Shaping a minibinder against a DUF2018 protein

An aspartate projects from a helix of the target, a DUF2018 domain-containing protein from Campylobacterota, into a cluster of polar binder side chains. Nonpolar residues continue along that helix, and a loop near the target's N-terminus presents a tryptophan and a phenylalanine. A 73-residue minibinder spans this site with two helices. All structures and outcomes described here are computed predictions, and none has been measured experimentally.

Target sequence: MDWFDENKSPKDKFFEIVYHANKNLVIEELEDVFKRLAALEIIAEECLGDEVDQKINEIVFTRSGDLEAVETDLYIHTMSNILTKNE

Starting binder: GLKRRHRLHNAAFARLYRQFVREMKPQYEALARRGAGDEELHRFLMSASRRFFRQFRRARRRIDRRVAREDAQ

Structure prediction before any mutation:
């Protein structure tokens, strides 16, 4: 385990935390993540209808810098929730 | 907006993580040199990490309040 490697990305640190963390806290966070994702999919469909998949692809392939910033923040926030949720 | 808030969160994480490594890595290494077992070292890492994420969570809330104030102006 390499908790102090400054060169590892937040994504890599997240997966190390998942391996070592209390399993129940990881499960609870995953449930929360899927609940949020489901709500976002409902919102996206109501706003964009048939265009949802096209817009997702557009973001992924043409706005990768923006996507990476949001994705990084999500990994960090998820780590925080797993480690500090009961506090 | 959205892009700016996430970039500020990421910058705060990077800064606080560098401080965390500077302060905690020597303590971890000293504990190991004194012969601490794997369970004690693991408890140290988890405790230190929880304290770090508490600190980060406070910084993240401060950033969110700042961005909200600036967006309202």
């Amino acid at each position: 385990m390499d908790w102090f490697d400054e060169n590892k990305s937040p994504k890599d640190k997240f997966f190390e935390i998942v391996y070592h963390a209390n399993k129940n806290l990881v499960i609870e966070e995953l449930e929360d993540v899927f609940k949020r994702l489901a709500a976002l999919e409902i919102i996206a469909e109501e706003c964009l209808g048939d265009e949802v998949d096209q817009k997702i692809n557009e973001i992924v392939f043409t706005r990768s810098g923006d996507l990476e910033a949001v994705e990084t923040d999500l990994y960090i926030h998820t780590m925080s929730n797993i480690l500090t949720k009961n506090e | 907006g959205l892009k700016r808030r996430h970039r500020l969160h990421n910058a705060a994480f990077a800064r606080l993580y560098r401080q965390f490594v500077r302060e905690m890595k020597p303590q971890y290494e000293a504990l190991a040199r004194r012969g601490a077992g794997d369970e004690e070292l693991h408890r140290f890492l988890m405790s230190a990490s929880r304290r770090f994420f508490r600190q980060f969570r406070r910084a993240r809330r401060r950033i969110d309040r700042r961005v909200a104030r600036e967006d309202a102006q």

Each design is made from, and compared with, the incumbent, meaning the best binder so far. Substitutions always refer to the binder, and they carry forward only when a design replaces the incumbent.

1. N10H changes an asparagine in the binder's first helix that hydrogen-bonds to the target backbone at Ala69 and Asp73 and rests against Thr72. The substitution likely disfavors complex formation by a large margin. No reliable bound arrangement emerges, so there are no new contacts to interpret. The rigid ring may fit poorly so close to the target helix.

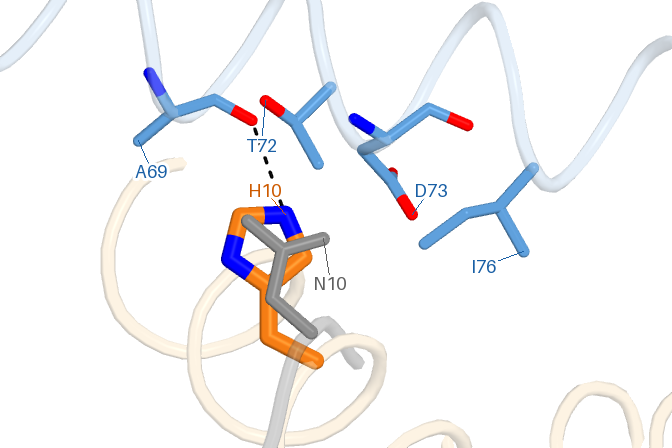
N10H near target Ala69, Thr72 and Asp73, with the old side chain gray, the new one orange and target residues blue. Only one of the repeated predictions is pictured each time, with dashes for its possible hydrogen bonds; the text counts only contacts that most of the models share.

2. N10V replaces the same asparagine, while F53Y alters a second-helix ring lying against target Ile17, Met79, Ser80 and Leu83. In this variant, the predicted interaction is weakened. Tyrosine keeps the ring's partners, and valine touches target Thr72 and Asp73 without hydrogen bonding. The lost backbone bonds may contribute, but either substitution could be responsible.

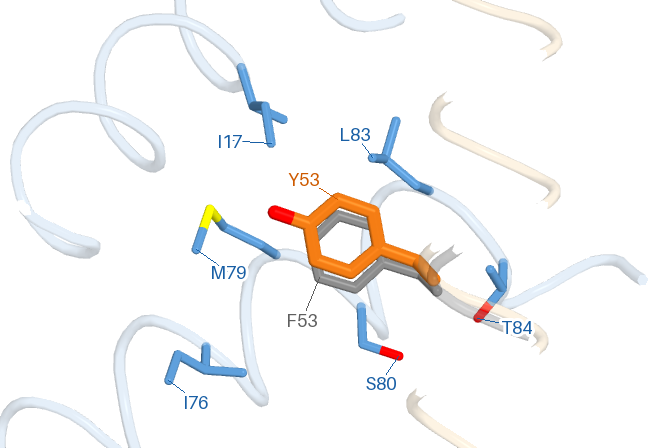
F53Y among target Ile17, Met79, Ser80 and Leu83.

3. R7M and K25M remove two positive charges from the first helix, where Arg7 has no lasting target contact and Lys25 leans on target Phe4. The variant is expected to associate about as readily as the incumbent, which stays. Binder Met7 finds no steady partner and Met25 still meets Phe4, suggesting that this contact uses lysine's hydrocarbon stem and can do without its charge.

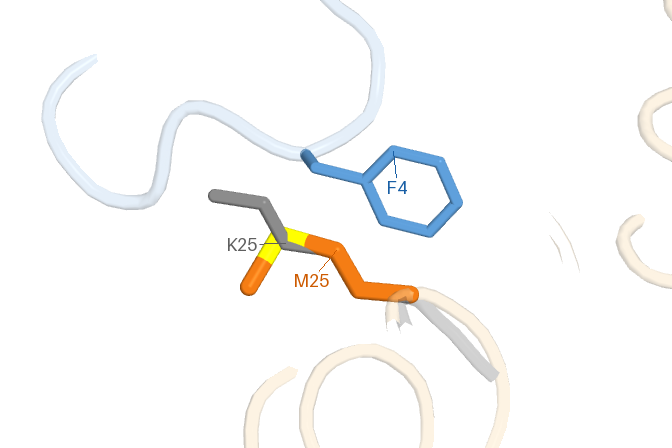
K25M beside target Phe4.

4. F13Y and F53H make two binder rings more polar. Phe13 touches target Ile76 and Met79, and Phe53 covers the neighboring patch around Met79 and Leu83. The pair essentially leaves predicted binding as it was. Tyr13 meets target Pro10 and Ile76, while His53 gives up target Ile17 and hydrogen-bonds to Ser80. The new contacts may simply offset the old.

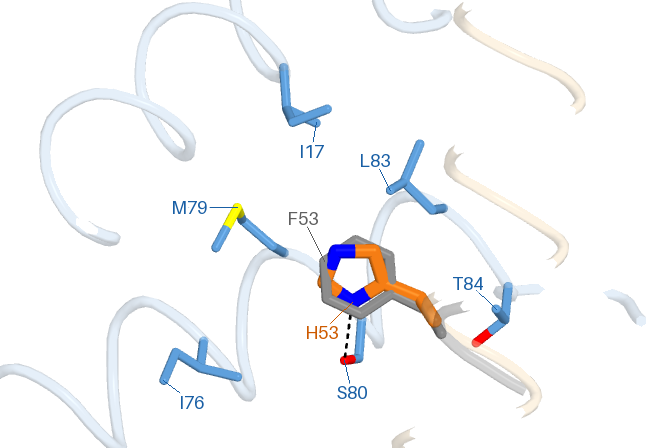
F53H with target Ile17, Met79, Ser80 and Leu83.

5. N10E replaces the backbone-binding asparagine, and R60Y replaces a second-helix arginine that forms a salt bridge with target Asp73 and lies against His77. Once both are introduced, the modelled interaction weakens. Glu10 retains only target Thr72, while Tyr60 hydrogen-bonds to Asp73 and touches Ile76. Contacts with the target loop also shift. Adding a negative charge and removing a positive one beside Asp73 is a plausible cause.

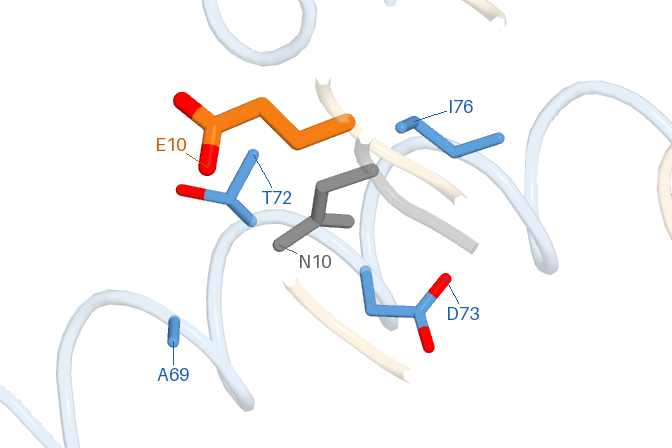
N10E near target Ala69, Thr72 and Asp73.

6. M24V shortens a first-helix methionine that touches target Phe4. It likely leaves complex formation unaffected, and the incumbent stands. Valine reaches the same ring, so a smaller nonpolar side chain appears sufficient here.

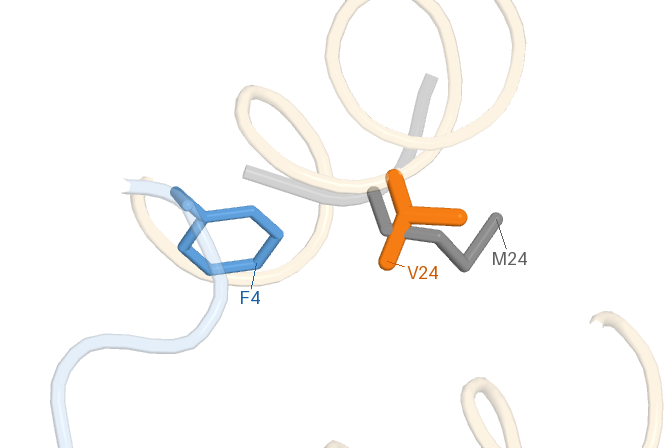
M24V beside target Phe4.

7. K3R exchanges a lysine that forms a salt bridge with target Asp66, and V21F enlarges a valine touching target Phe4 and Glu6. Both sit in the first helix. The predicted interaction is preserved, without gain. Binder Arg3 keeps the bridge but lies near the like charge of target Arg63, and Phe21 contacts only Phe4. Neither seems to add anything useful.

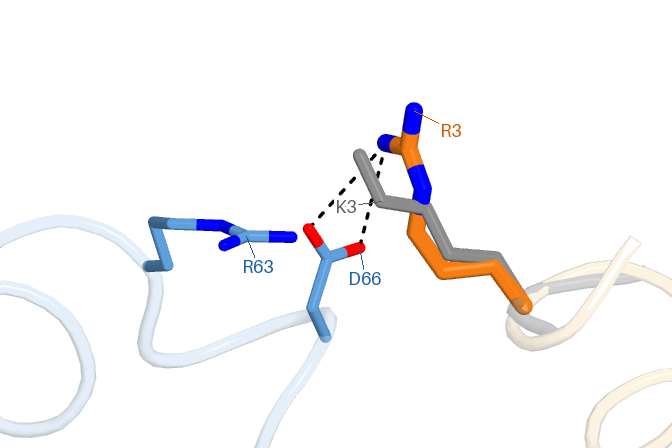
K3R with target Arg63 and Asp66.

8. N10L removes the amide that bonds to the target backbone, and R60K replaces the arginine paired with target Asp73. This variant is expected to associate as readily as the incumbent. Leu10 lies against target Ala69, Thr72 and Asp73, Lys60 only grazes His77, and binder Met46 gains target Ala21. Added packing may compensate for the lost polar bonds, so neither original residue looks strictly required.

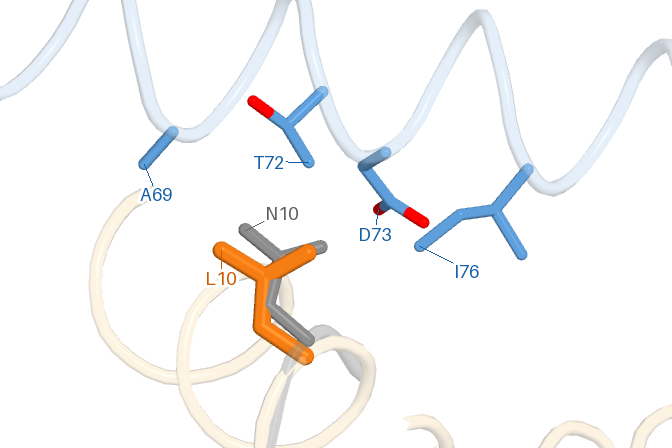
N10L near target Ala69, Thr72 and Asp73.

9. R60H alone changes the arginine that engages target Asp73 and His77. Its effect is to reduce predicted binding. Histidine scarcely reaches either residue, although binder Ser49 gains contact with target Trp3. A short, mostly neutral side chain probably complements the aspartate less well than a long, positive one.

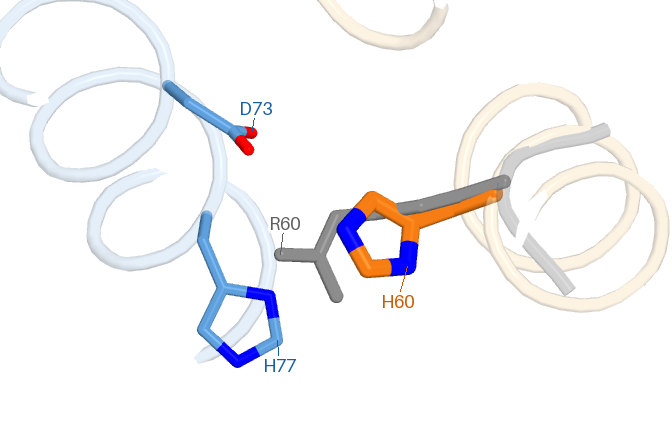
R60H with target Asp73 and His77.

10. K3I puts a nonpolar residue in place of the lysine bridging to target Asp66. With it, the modelled interaction strengthens, and this design becomes the incumbent. Binder Ile3 still rests on Asp66, without a salt bridge. The contacts do not readily explain the gain, though an exposed bridge can be worth little, and shedding a positive charge near target Arg63 may help.

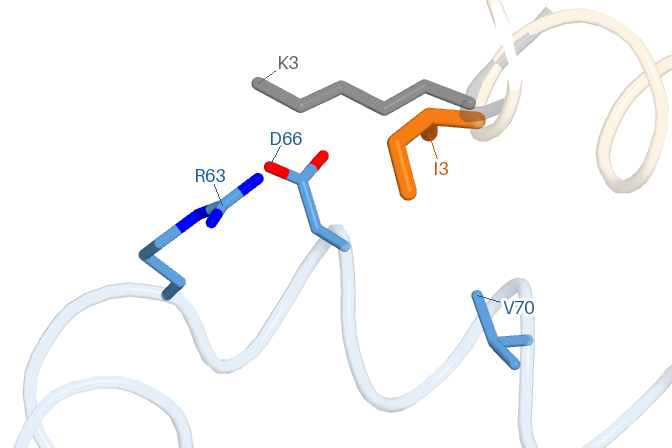
K3I among target Arg63, Asp66 and Val70.

11. K25Y places an aromatic ring where the binder's lysine leans on target Phe4. It likely makes no difference to complex formation and is not kept. Tyrosine touches Phe4 as lysine and methionine do, suggesting a position with little chemical preference.

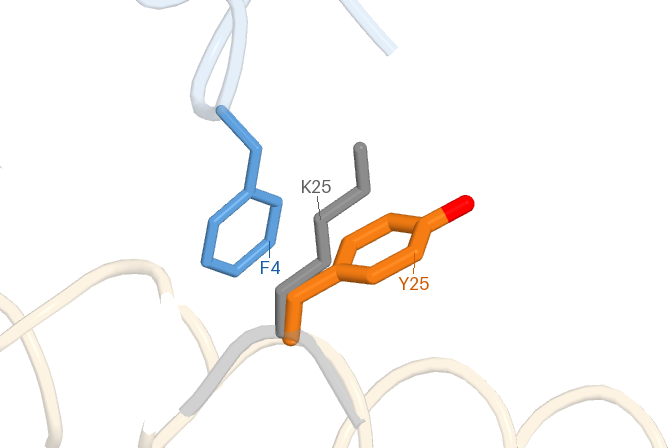
K25Y beside target Phe4.

12. V21F enlarges the valine against target Phe4 and Glu6, while K25A trims the lysine against Phe4. In this variant, the computed interaction holds steady. Phe21 keeps both partners and Ala25 hardly reaches Phe4. Among other shifts, binder Phe44 gains Phe4 and binder Tyr17 loses its backbone bond to target Asp5. The packing around the loop seems able to redistribute.

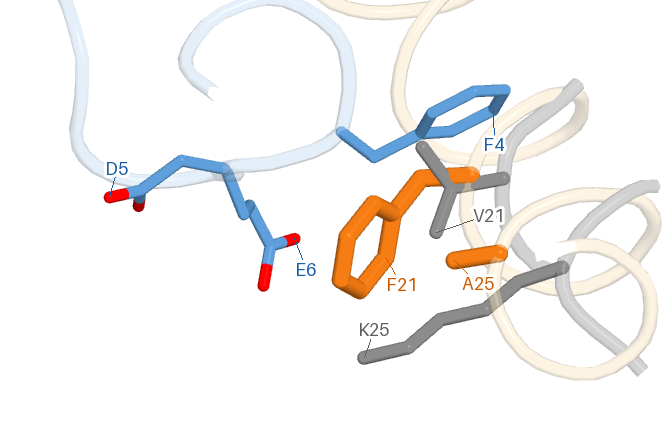
V21F and K25A with target Phe4, Asp5 and Glu6.

13. I3R returns a positive charge to the position touching target Asp66. Y17Q replaces a first-helix tyrosine that hydrogen-bonds to the target backbone at Trp3 and Asp5 and lies against Glu6 and Lys13. The variant is predicted to associate far less readily than the incumbent. Gln17 bonds only to Lys13, and Arg3 bridges to Asp66 close to target Arg63. Losing the hold on the loop is probably costly, but the favorable isoleucine is also gone.

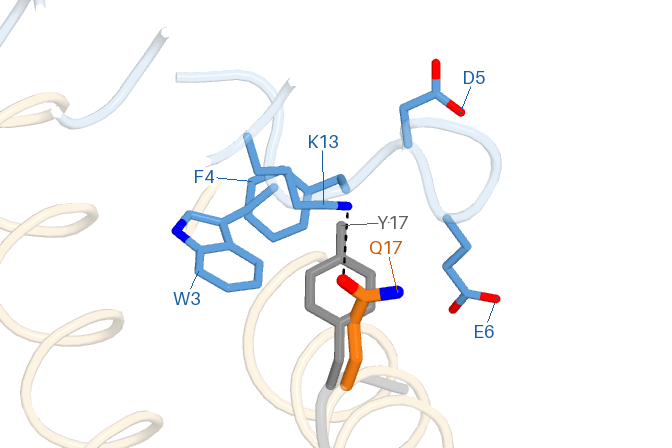
Y17Q among target Trp3, Asp5, Glu6 and Lys13.

14. R50F and R60L remove two second-helix arginines. In the incumbent, Arg50 touches target Leu83 and pairs with Glu87, while Arg60 pairs with target Asp73 and hydrogen-bonds to His77. Together the substitutions sharply reduce predicted binding. Phe50 lies on target Leu83 and Thr84, and Leu60 merely brushes His77. Nonpolar contact apparently cannot replace the salt bridges, though each substitution's share is unknown.

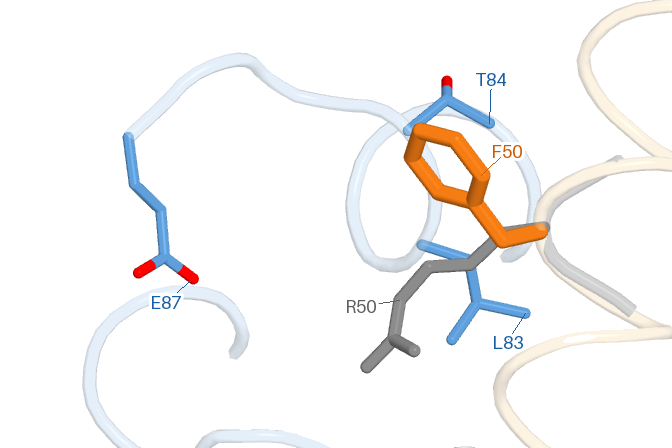
R50F with target Leu83, Thr84 and Glu87.

15. M24V again shortens the methionine against target Phe4, now in a binder carrying Ile3. Once it is introduced, the modelled interaction persists at about the same strength. Valine keeps Phe4, while target Trp3 loses binder Phe20, Ser49 and Phe53 and gains Met46. The position again appears tolerant, and methionine stays.

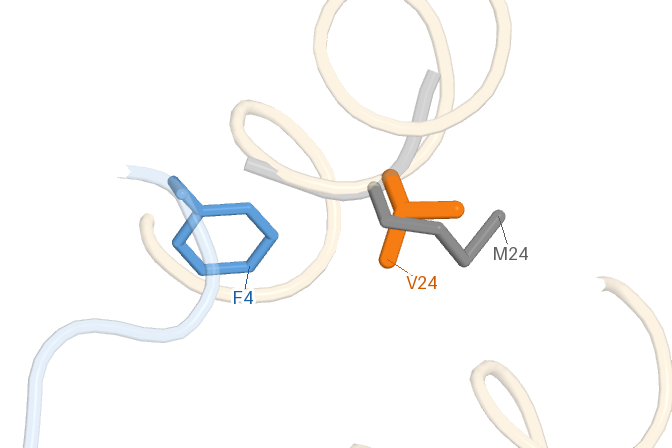
M24V next to target Phe4.

16. F56Y and R57L alter second-helix neighbors: Phe56 touches target Ile76, and Arg57 hydrogen-bonds to target Thr84. The pair likely favors complex formation, and both join the incumbent. Tyr56 keeps Ile76 and adds a hydrogen bond to target Asp73, while Leu57 settles on target Ser80. Binder Arg50 loses its packing against Leu83. The added hydroxyl, leucine's fit or both could explain the gain.

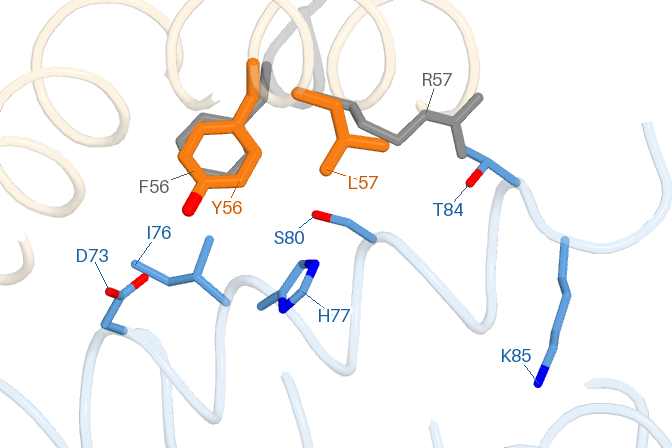
F56Y and R57L among target Asp73, Ile76, Ser80 and Thr84.

17. Y28V removes a first-helix ring that rests on target Phe4. The predicted interaction is preserved, and the incumbent remains. Valine has no lasting contact, and binder Val21 and Lys25 also release Phe4, but binder Tyr17 engages target Trp3 and Phe4 more fully, perhaps compensating. Binder Tyr56 loses its bond to Asp73, a reason for caution in crediting that bond for the previous gain.

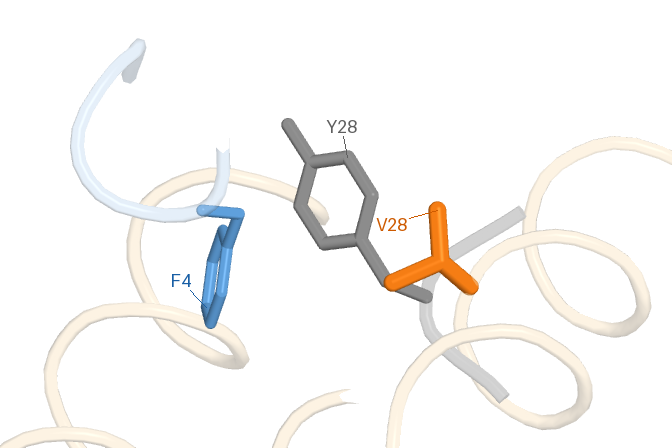
Y28V beside target Phe4.

18. N10E replaces the asparagine bonded to the target backbone at Ala69 and Asp73, and Y28R replaces the tyrosine on target Phe4. This variant is expected to associate far less readily than the incumbent. Arg28 keeps Phe4 and forms a salt bridge with target Asp2, but Glu10 touches only Thr72, and binder Tyr17 loses its bond to target Asp5. Repulsion between Glu10 and Asp73 would also fit design 5, although neither design isolates it.

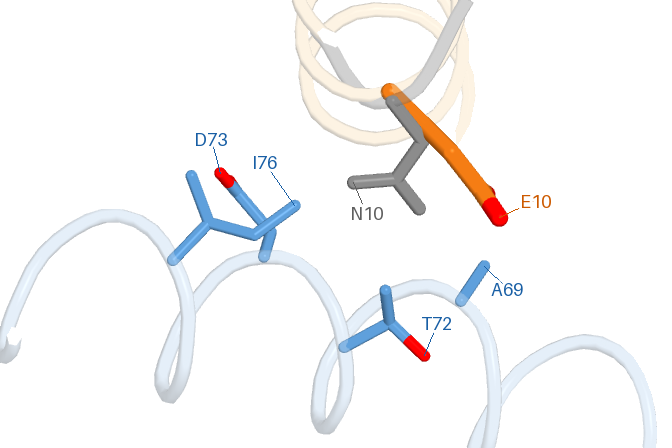
N10E with target Ala69, Thr72, Asp73 and Ile76.

19. S49I replaces a second-helix serine that hydrogen-bonds to target Trp3, and F52M replaces a nearby phenylalanine with no steady target contact. Their joint effect is to boost predicted binding, and the design becomes the incumbent. Ile49 lies against Trp3, while Met52 has no lasting partner on the target. A nonpolar side chain plausibly suits the broad indole ring, although methionine may contribute indirectly through the binder's own packing.

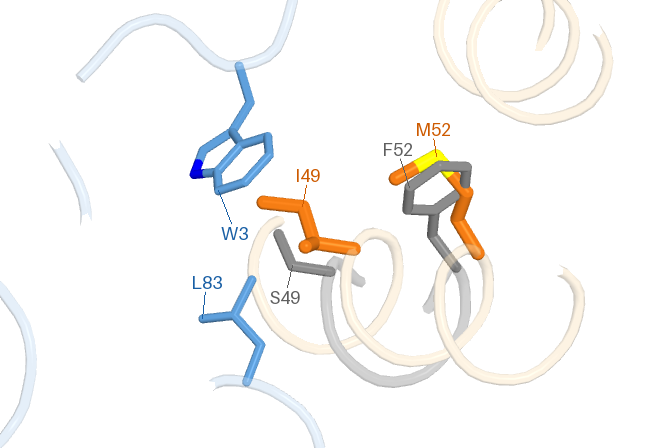
S49I and F52M with target Trp3 and Leu83.

The best design overall carries K3I, S49I, F52M, F56Y and R57L. It is predicted to bind far better than the starting binder, and its interface is modelled with confidence.

Final binder: GLIRRHRLHNAAFARLYRQFVREMKPQYEALARRGAGDEELHRFLMSAIRRMFRQYLRARRRIDRRVAREDAQ

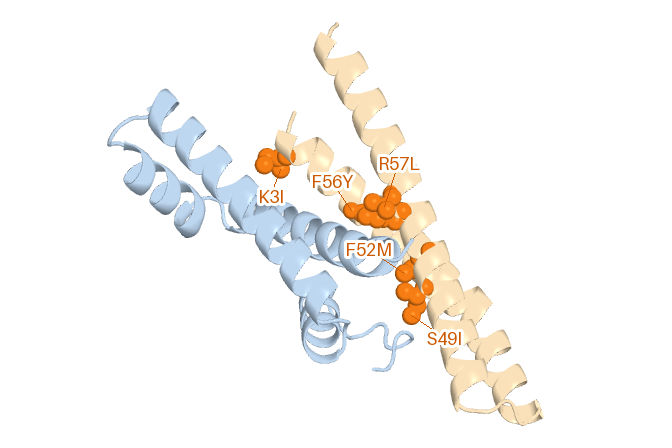
The whole final complex, with the target pale blue, the binder pale orange and side chains that differ from the start as orange spheres.

The predictions favor a binder that surrounds target Asp73 with hydrogen-bond donors and positive charge, supplied here by His6, His9, Asn10, Tyr56 and Arg60. Binder positions 10 and 60 are well served by asparagine and arginine, although leucine and lysine are tolerated together. Along the same target helix, they favor aromatic or nonpolar side chains at binder positions 13, 53, 56 and 57, covering Ile76, Met79, Ser80 and Leu83. Beside target Asp66, isoleucine at position 3 is preferred to lysine.

At the target loop, the favored arrangement has binder Tyr17 bonding to the backbone while Phe20, Leu45 and Ile49 pack around target Trp3 and Phe4, with Ile49 supported only in company with Met52. Binder positions 21, 24, 25 and 28 accept some variation but yield no predicted gain. The predictions argue directly against histidine at position 10 or 60. From paired substitutions, they also caution against placing an acid at position 10, giving up Tyr17, or making both Arg50 and Arg60 nonpolar.